Our target is a glycolipid-binding domain-containing protein from Brevibacillus. The site is a patch of strands and loops with a little helix, mixing aromatic and charged side chains, and our binder is a nanobody.

Here is the target: MLPTNVIWKPTAGVGYEHLRIREGSNRIHVNSMVIGRLDDATLTRIQYEMVLDSNWVTREVSMGIMGEEGALHLSSDGKGNWTNETGEPISELFGCIDIDISCTPFTNTLPIRRLSYTQLEPQYIQVAYFSAHELTYRQVQQQYTLLESKGDSSVYRYLAGTFMENITVDSNGLVLIYPELFLREQL

And here is the starting nanobody: QVQLVESGGGLVQAGGSLRLSCAASESTVRIHSMGWFRQAPGPEREFVATITLSSGSTYYRNSVKGRFTISRDNAKNTVYLQMNNMKPEDTAVYYCAAEGVLGNQPLPGDLYWGQGTQVTVSS

The two are predicted to dock like this:
């Protein structure tokens, strides 16, 4: 059973994320507020929203900085074709299924739930990576490997470039521990 | 901005050993991980190994496991690649790379590169 509310905090410094999940019959709706230092100095409030299908494939994403003009709104057919808010194709994201949003560990759940894993066998993906602070996006290559499952939690190795961390998730694939970056609050 | 300086490349006979070093400049960006890529003749750099600086956790491409060891000296902002039992297919330009973390965010695409060092394994 998916939680309705999820809270994450950074392991150090000031910040907070409150994520809300609403399951419909055919869609999963996510709305979140992130407060933190998303660059080296500025305390920022980011709002993002997502719509996923029943297979956890991303269909819509929107994001913006509260109190500021400008926002991103992108749509996907779930088959690697992305369009902006006016319906124009975004060819640089072609082939991406999942997204990765810079300010949150939530999007790590997407490939974890969508793909099937054999222990110690990596899954290679390309994602639409979103810089929430800059409101920009680009394609990034990533690797996820299931390292272990242990009752109500699992550990996945995340690798992109040289960046590697072993992420602990709950039985729903929602992050419990992202070393050095995020910790889940118990409600 | 992070600058990376590799050293230790050269010519080695098959079965031999070589040790690469990569020193990182001091920076306001906190370096989270450092690693090595290599490029033989052809367009692609391939991943070799990485180390997370805080934990010391490592990851290796399968073809080098058991032969190569990555290690760190955090006091010197330096990582090392010890390459043992080298084979002709290990011949490449080896590039040091690093990724940082700014605030609480990973910085994908802020991958810093060294200039590369040639390693040649003769048969």
């Amino acid at each position: 059973m998916l939680p309705t509310n999820v809270i994450w905090k950074p392991t150090a410094g000031v910040g907070y994320e409150h994520l809300r999940i609403r399951e419909g019959s055919n869609r999963i709706h996510v709305n979140s507020m992130v407060i933190g230092r998303l660059d080296d100095a500025t305390l920022t409030r980011i709002q993002y929203e997502m719509v996923l299908d029943s297979n956890w494939v991303t269909r819509e994403v929107s994001m913006g900085i509260m109190g500021e003009e400008g926002a991103l709104h992108l749509s996907s057919d779930g088959k690697g074709n992305w369009t902006n808010e006016t319906g124009e194709p975004i060819s640089e994201l072609f082939g991406c299924i999942d997204i990765d949003i810079s300010c949150t560990p939530f999007t790590n759940t997407l490939p974890i739930r969508r793909l099937s894993y054999t222990q110690l066998e990596p899954q290679y993906i390309q994602v639409a990576y979103f810089s929430a602070h800059e409101l920009t996006y680009r394609q990034v290559q990533q690797q996820y490997t299931l390292l272990e499952s242990k009752g109500d939690s699992s550990v996945y190795r995340y690798l992109a470039g040289t960046f590697m961390e072993n992420i602990t998730v709950d039985s729903n694939g929602l992050v419990l521990i992202y070393p050095e970056l995020f910790l889940r609050e118990q409600l | 901005q992070v600058q990376l300086v590799e050293s230790g490349g050269g010519l080695v006979q098959a079965g031999g050993s070589l040790r690469l070093s990569c020193a990182a400049s001091e920076s306001t960006v906190r370096i989270h991980s450092m690693g090595w890529f290599r490029q033989a003749p052809g367009p692609e750099r391939e991943f070799v190994a990485t180390i997370t600086l805080s934990s010391g956790s490592t990851y290796y491409r399968n073809s080098v496991k058991g032969r190569f060891t990555i290690s760190r000296d955090n006091a010197k902002n330096t990582v090392y690649l010890q390459m043992n039992n080298m084979k002709p297919e290990d011949t490449a330009v080896y590039y040091c790379a690093a990724e940082g973390v700014l605030g609480n965010q990973p910085l994908p695409g802020d991958l810093y590169w060294g200039q590369g060092t040639q390693v040649t394994v003769s048969s």

Every structure and every effect on binding here is computed rather than measured. Numbering runs sequentially along each chain, without an antibody scheme. At the start, all three of the nanobody's binding loops, the CDRs, meet at target T162, while CDR3 also reaches toward target L38 and Y129. We compare each mutant with the baseline, our best design so far.

We begin in CDR3 with V101→T and Q105→N, which likely tie with the baseline on predicted binding. Either residue at 101 only grazes target F163 and L181. The shorter N105 keeps a hydrogen bond to the backbone of target C103 but no longer reaches L38. Elsewhere, binder D110 gains a salt bridge to target R138, perhaps offsetting that loss. We keep neither change.

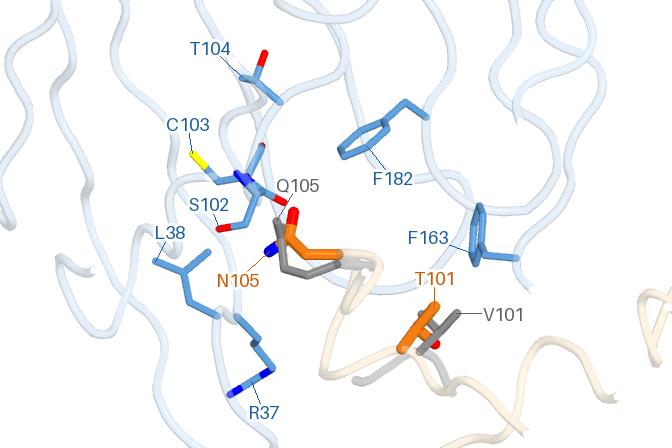
Q105→N and V101→T, with old side chains in gray, new ones in orange, and target residues including L38, C103 and F163 in blue. Each close-up shows one of several predicted models, with close polar atoms joined by dashes; the description keeps to bonds found in a majority of the models.

When we model T28→Q in CDR1 with P106→R in CDR3, the complex is predicted to be more stable. Q28 merely brushes target D40. R106 retains proline's packing against target F163 and L181, and adds a salt bridge to D100 and hydrogen bonds to Y158 and the I101 backbone. A long, positive side chain reaching an acid is the plausible explanation, though the changes are not separated. Both enter the baseline.

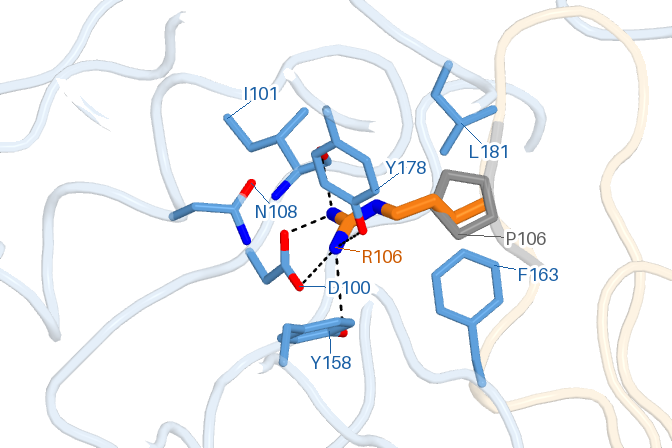
P106→R with target D100, I101, Y158 and F163.

Against the target, the mutant with G35→H in CDR1 and N104→D in CDR3 is predicted to perform far worse than the baseline. G35 was just touching target T162, and N104 was hydrogen-bonded to the backbone of target R37. The mutant cannot be placed reliably, so we have no new contacts to read. Histidine may be too bulky where glycine sat, but either change could be responsible.

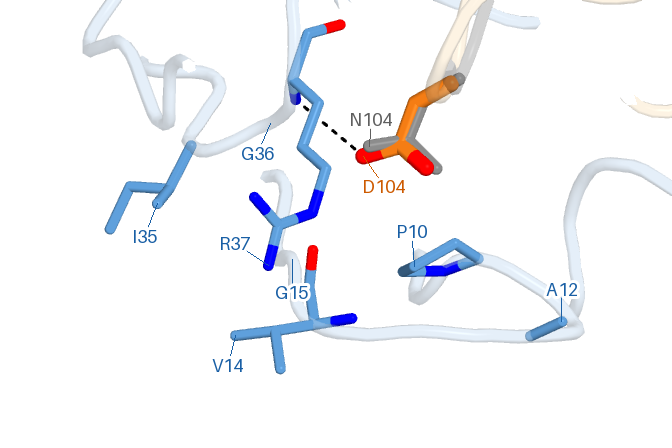
N104→D with target P10, V14 and R37.

If we make Q28→F with Y59→R in CDR2, the baseline is expected to remain the better binder. F28 finds no lasting partner. R59 still lies against target L159 and bonds to the G161 backbone, but gives up tyrosine's hydrogen bond to Q143 and its packing on R157. Binder T50 also loses its bond to the backbone of target T162. Together, those losses may outweigh the gain.

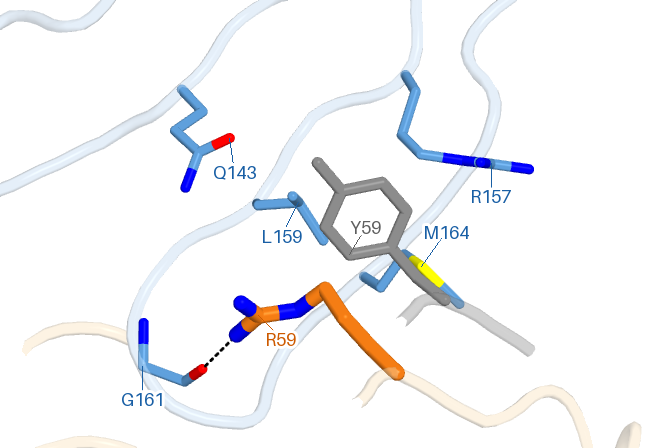
Y59→R with target Q143, R157, L159 and G161.

L102→Y, in CDR3, is predicted to make no real difference to binding. Leucine rests against target D39, and tyrosine extends that contact to L38. The extra contact apparently buys little, so leucine stays.

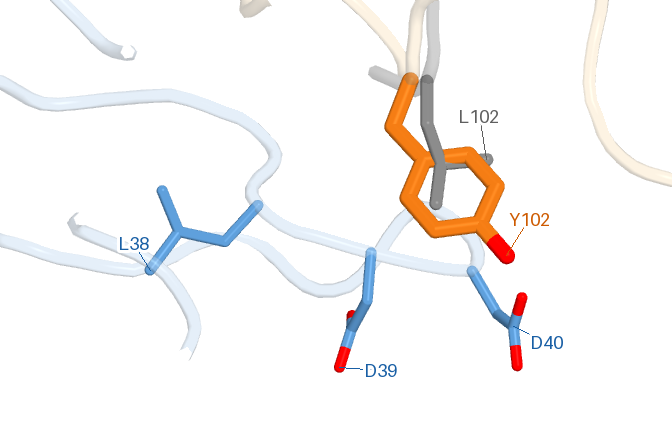
L102→Y with target L38, D39 and D40.

Against the baseline, H32→Y in CDR1 with N104→D is expected to lose on binding. Tyrosine preserves histidine's packing on target F163, E165 and E180, along with the hydrogen bond to E165. D104 still bonds to the backbone of target R37 and now packs against that residue too. These contacts don't explain the loss. One possibility is the cost of drawing a charged aspartate out of water without a salt bridge.

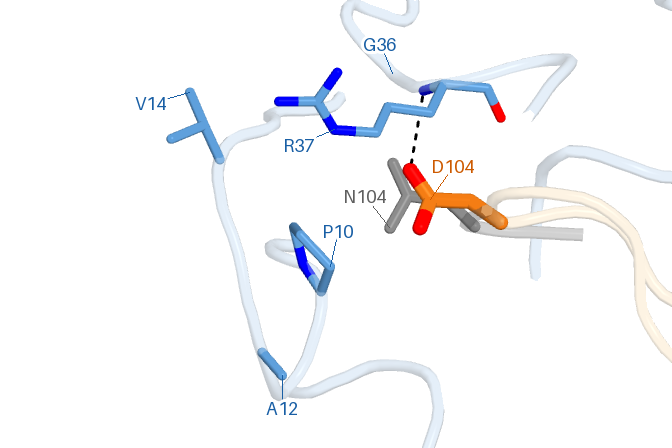
N104→D with target P10, G36 and R37.

When we model L102→T and L107→I, both in CDR3, the predicted stability of the complex hardly moves. Threonine sits against target D39 as leucine did, and position 107 only skims target Y129 in either form. Binder R106 picks up packing on target Y158, without evident benefit. The baseline stands.

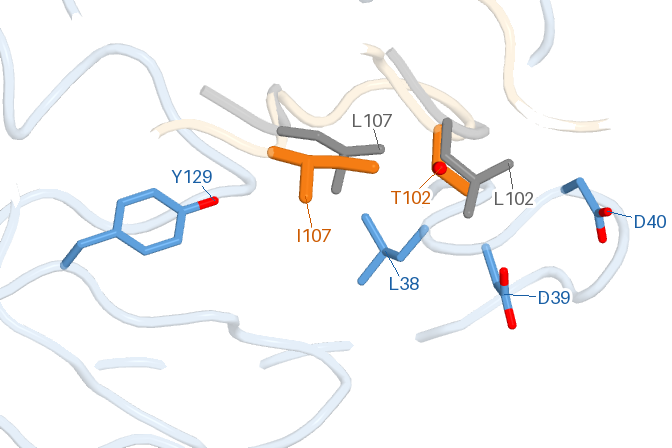
L102→T and L107→I with target D39 and Y129.

The form carrying Q28→T and, in CDR3, E99→N is predicted to bind the target better than the baseline. Restoring T28 removes a glancing contact with target D40. N99 keeps glutamate's hydrogen bonds to the backbone of target T162 and F163, and adds further bonds to T162. Binder S33 gains a backbone bond to that same threonine, while binder L111 slips off it. A neutral amide both donates and accepts hydrogen bonds, which may suit this loop better than a carboxylate. We carry both changes forward, and the credit goes to the pair.

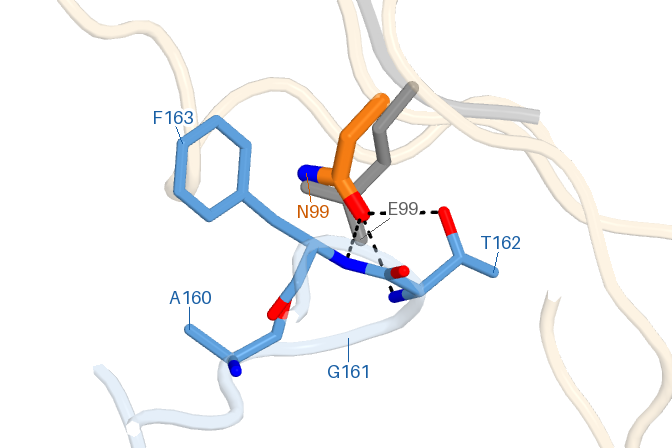
E99→N with target G161, T162 and F163.

If H32→F and R106→W go ahead, the baseline is expected to be the better binder by far. In the baseline, H32 hydrogen-bonds to target E165, and R106 pairs with target D100 amid hydrogen bonds to N108, Y178 and nearby backbone. The mutant yields no trustworthy pose. Phenylalanine's ring cannot replace that hydrogen bond, nor tryptophan that salt bridge, so lost polar contacts are a reasonable guess, though we cannot divide the blame.

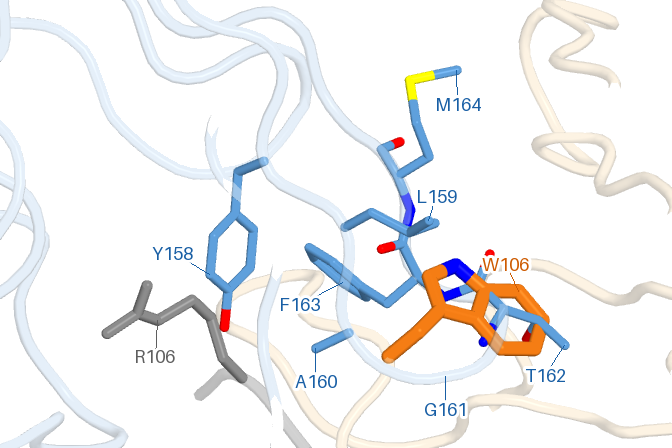
R106→W, with the mutant laid onto the earlier design's pose, beside target Y158, T162 and F163.

P108→V, in CDR3, is predicted to improve binding. Proline lies against target Y129 and F163, and valine keeps both while also reaching A160. Its branched, nonpolar side chain seems to fit this hydrophobic patch more closely, and releasing proline's backbone constraint may help. This change comes alone, so it earns the credit and joins the baseline.

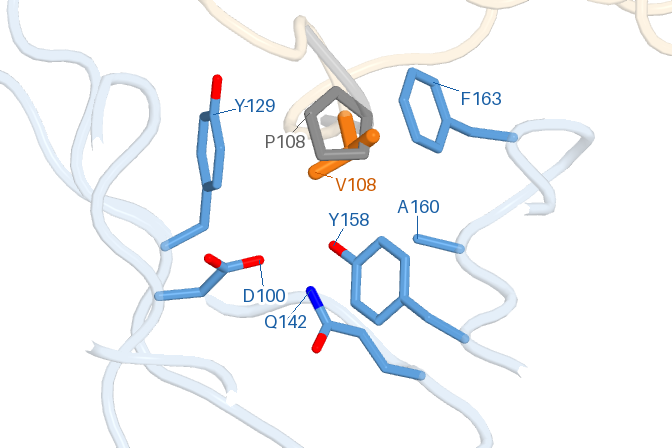
P108→V with target Y129, A160 and F163.

Against that baseline, G35→R loses on predicted binding. Where glycine scarcely met target T162, arginine bonds to the backbone of T162 and M164 and packs on M164. Some new packing appears elsewhere, too. But binder H32 loses its packing on target F163 and its bond to E165, and binder S33 loses a backbone bond to target T162. Making room for arginine appears to disturb more valuable contacts, so glycine stays.

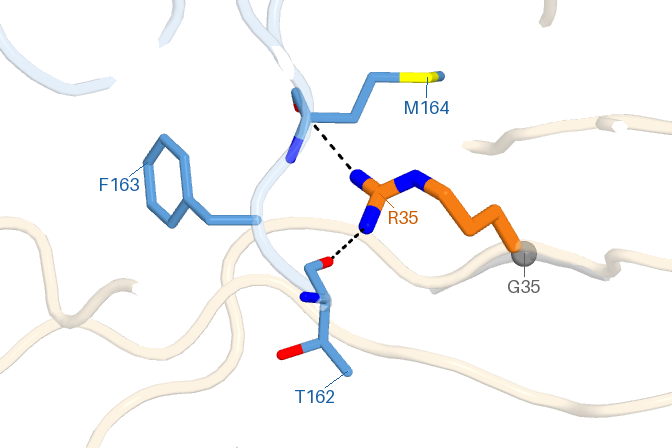
G35→R, with the old binder laid onto the new pose, beside target T162, F163 and M164.

When we model L102→R, the complex is predicted to be about as stable as before. Arginine keeps leucine's contacts with target L38 and D39 but drops H133. You might expect a salt bridge to D39, yet none appears, so a nearby opposite charge is no guarantee of a gain. We keep leucine.

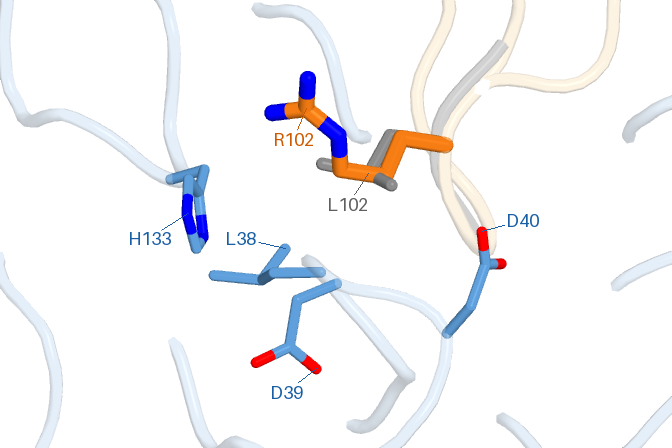
L102→R with target L38, D39 and H133.

Against the target, the form with Y59→R and, in CDR3, D110→E is predicted to perform on a par with the baseline. R59 holds on to target L159 and M164 but loses Q143 and R157. E110 trades the salt bridge with target R138 for hydrogen bonds to Y129 and S131, and comes close to the like-charged E134. Binder R106 and V108 gain packing, while binder H32, F47 and T52 shed contacts. Gains and losses may cancel, and we adopt neither change.

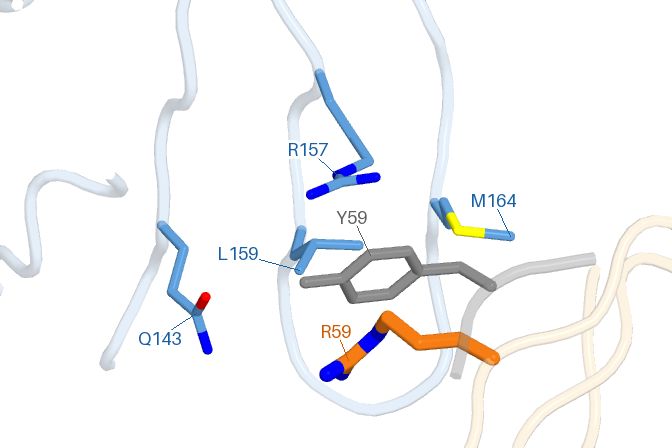
Y59→R with target Q143, R157, L159 and M164.

If we make T28→Q and H32→Y, the mutant is expected to match the baseline as a binder. Position 28 only grazes target D40 either way. Y32 keeps the packing on target F163 and the hydrogen bond to E165, exchanging E180 for L181, and binder R106 gains a bond to target Y158. The baseline is unchanged. Tyrosine's being tolerated here points to N104→D in the earlier pairing, although the background differed.

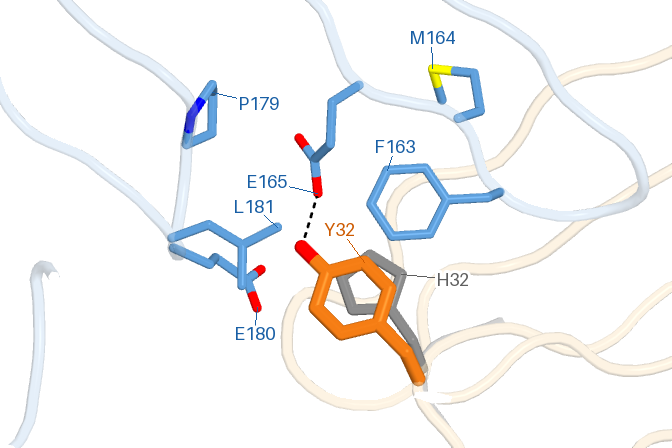
H32→Y with target F163, E165, E180 and L181.

Y59→P with Q105→K is predicted to impair binding severely. Of tyrosine's partners, proline retains only target M164, and binder F47 loses target L159. Lysine still packs against target S102, C103 and H133, but forfeits glutamine's hydrogen bonds to L38, S102, A132 and H133. Thinning two separate patches at once could explain the size of the drop, and proline may also strain the binder's backbone. We keep neither.

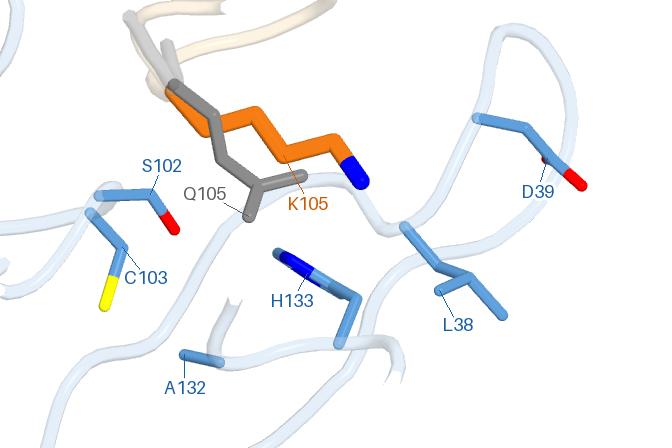
Q105→K with target L38, S102, A132 and H133.

That leaves our best design, which carries E99→N, P106→R and P108→V and is predicted to bind far better than the start, with a confidently modeled interface.

Here is its sequence: QVQLVESGGGLVQAGGSLRLSCAASESTVRIHSMGWFRQAPGPEREFVATITLSSGSTYYRNSVKGRFTISRDNAKNTVYLQMNNMKPEDTAVYYCAANGVLGNQRLVGDLYWGQGTQVTVSS

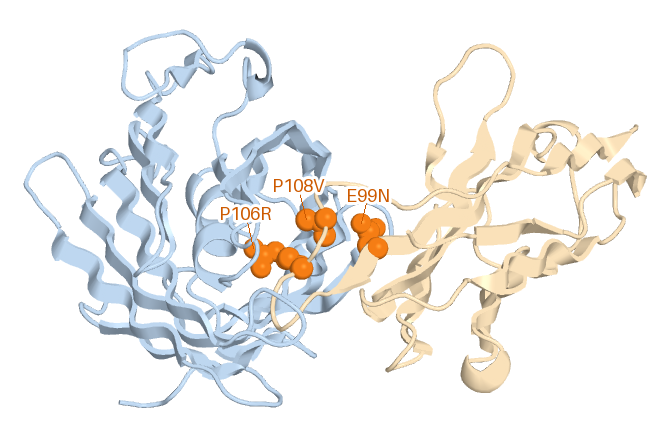
The whole final complex, with the target in pale blue, the binder in pale orange, and side chains that differ from the start as orange spheres.

So what does this target want? The predictions favor compact, neutral hydrogen-bonding residues around target T162 and F163, namely binder S33, T50 and N99, with a polar ring, histidine or tyrosine, at binder 32 facing target E165. In CDR3, they favor arginine at 106 to reach target D100, and valine at 108 against target Y129, A160 and F163. They also favor keeping an amide at binder 105, an acid at 110 and tyrosine at 59, though that evidence comes from paired changes. Binder 102 accepts varied side chains, and 28, 101 and 107 hardly engage the target.

The predictions argue against bulk at binder 35. With less certainty about each individual change, they also disfavor aspartate at 104, phenylalanine at 32 with tryptophan at 106, and proline at 59 with lysine at 105. Above all, they favor adding contacts that leave the existing hydrogen bonds in place.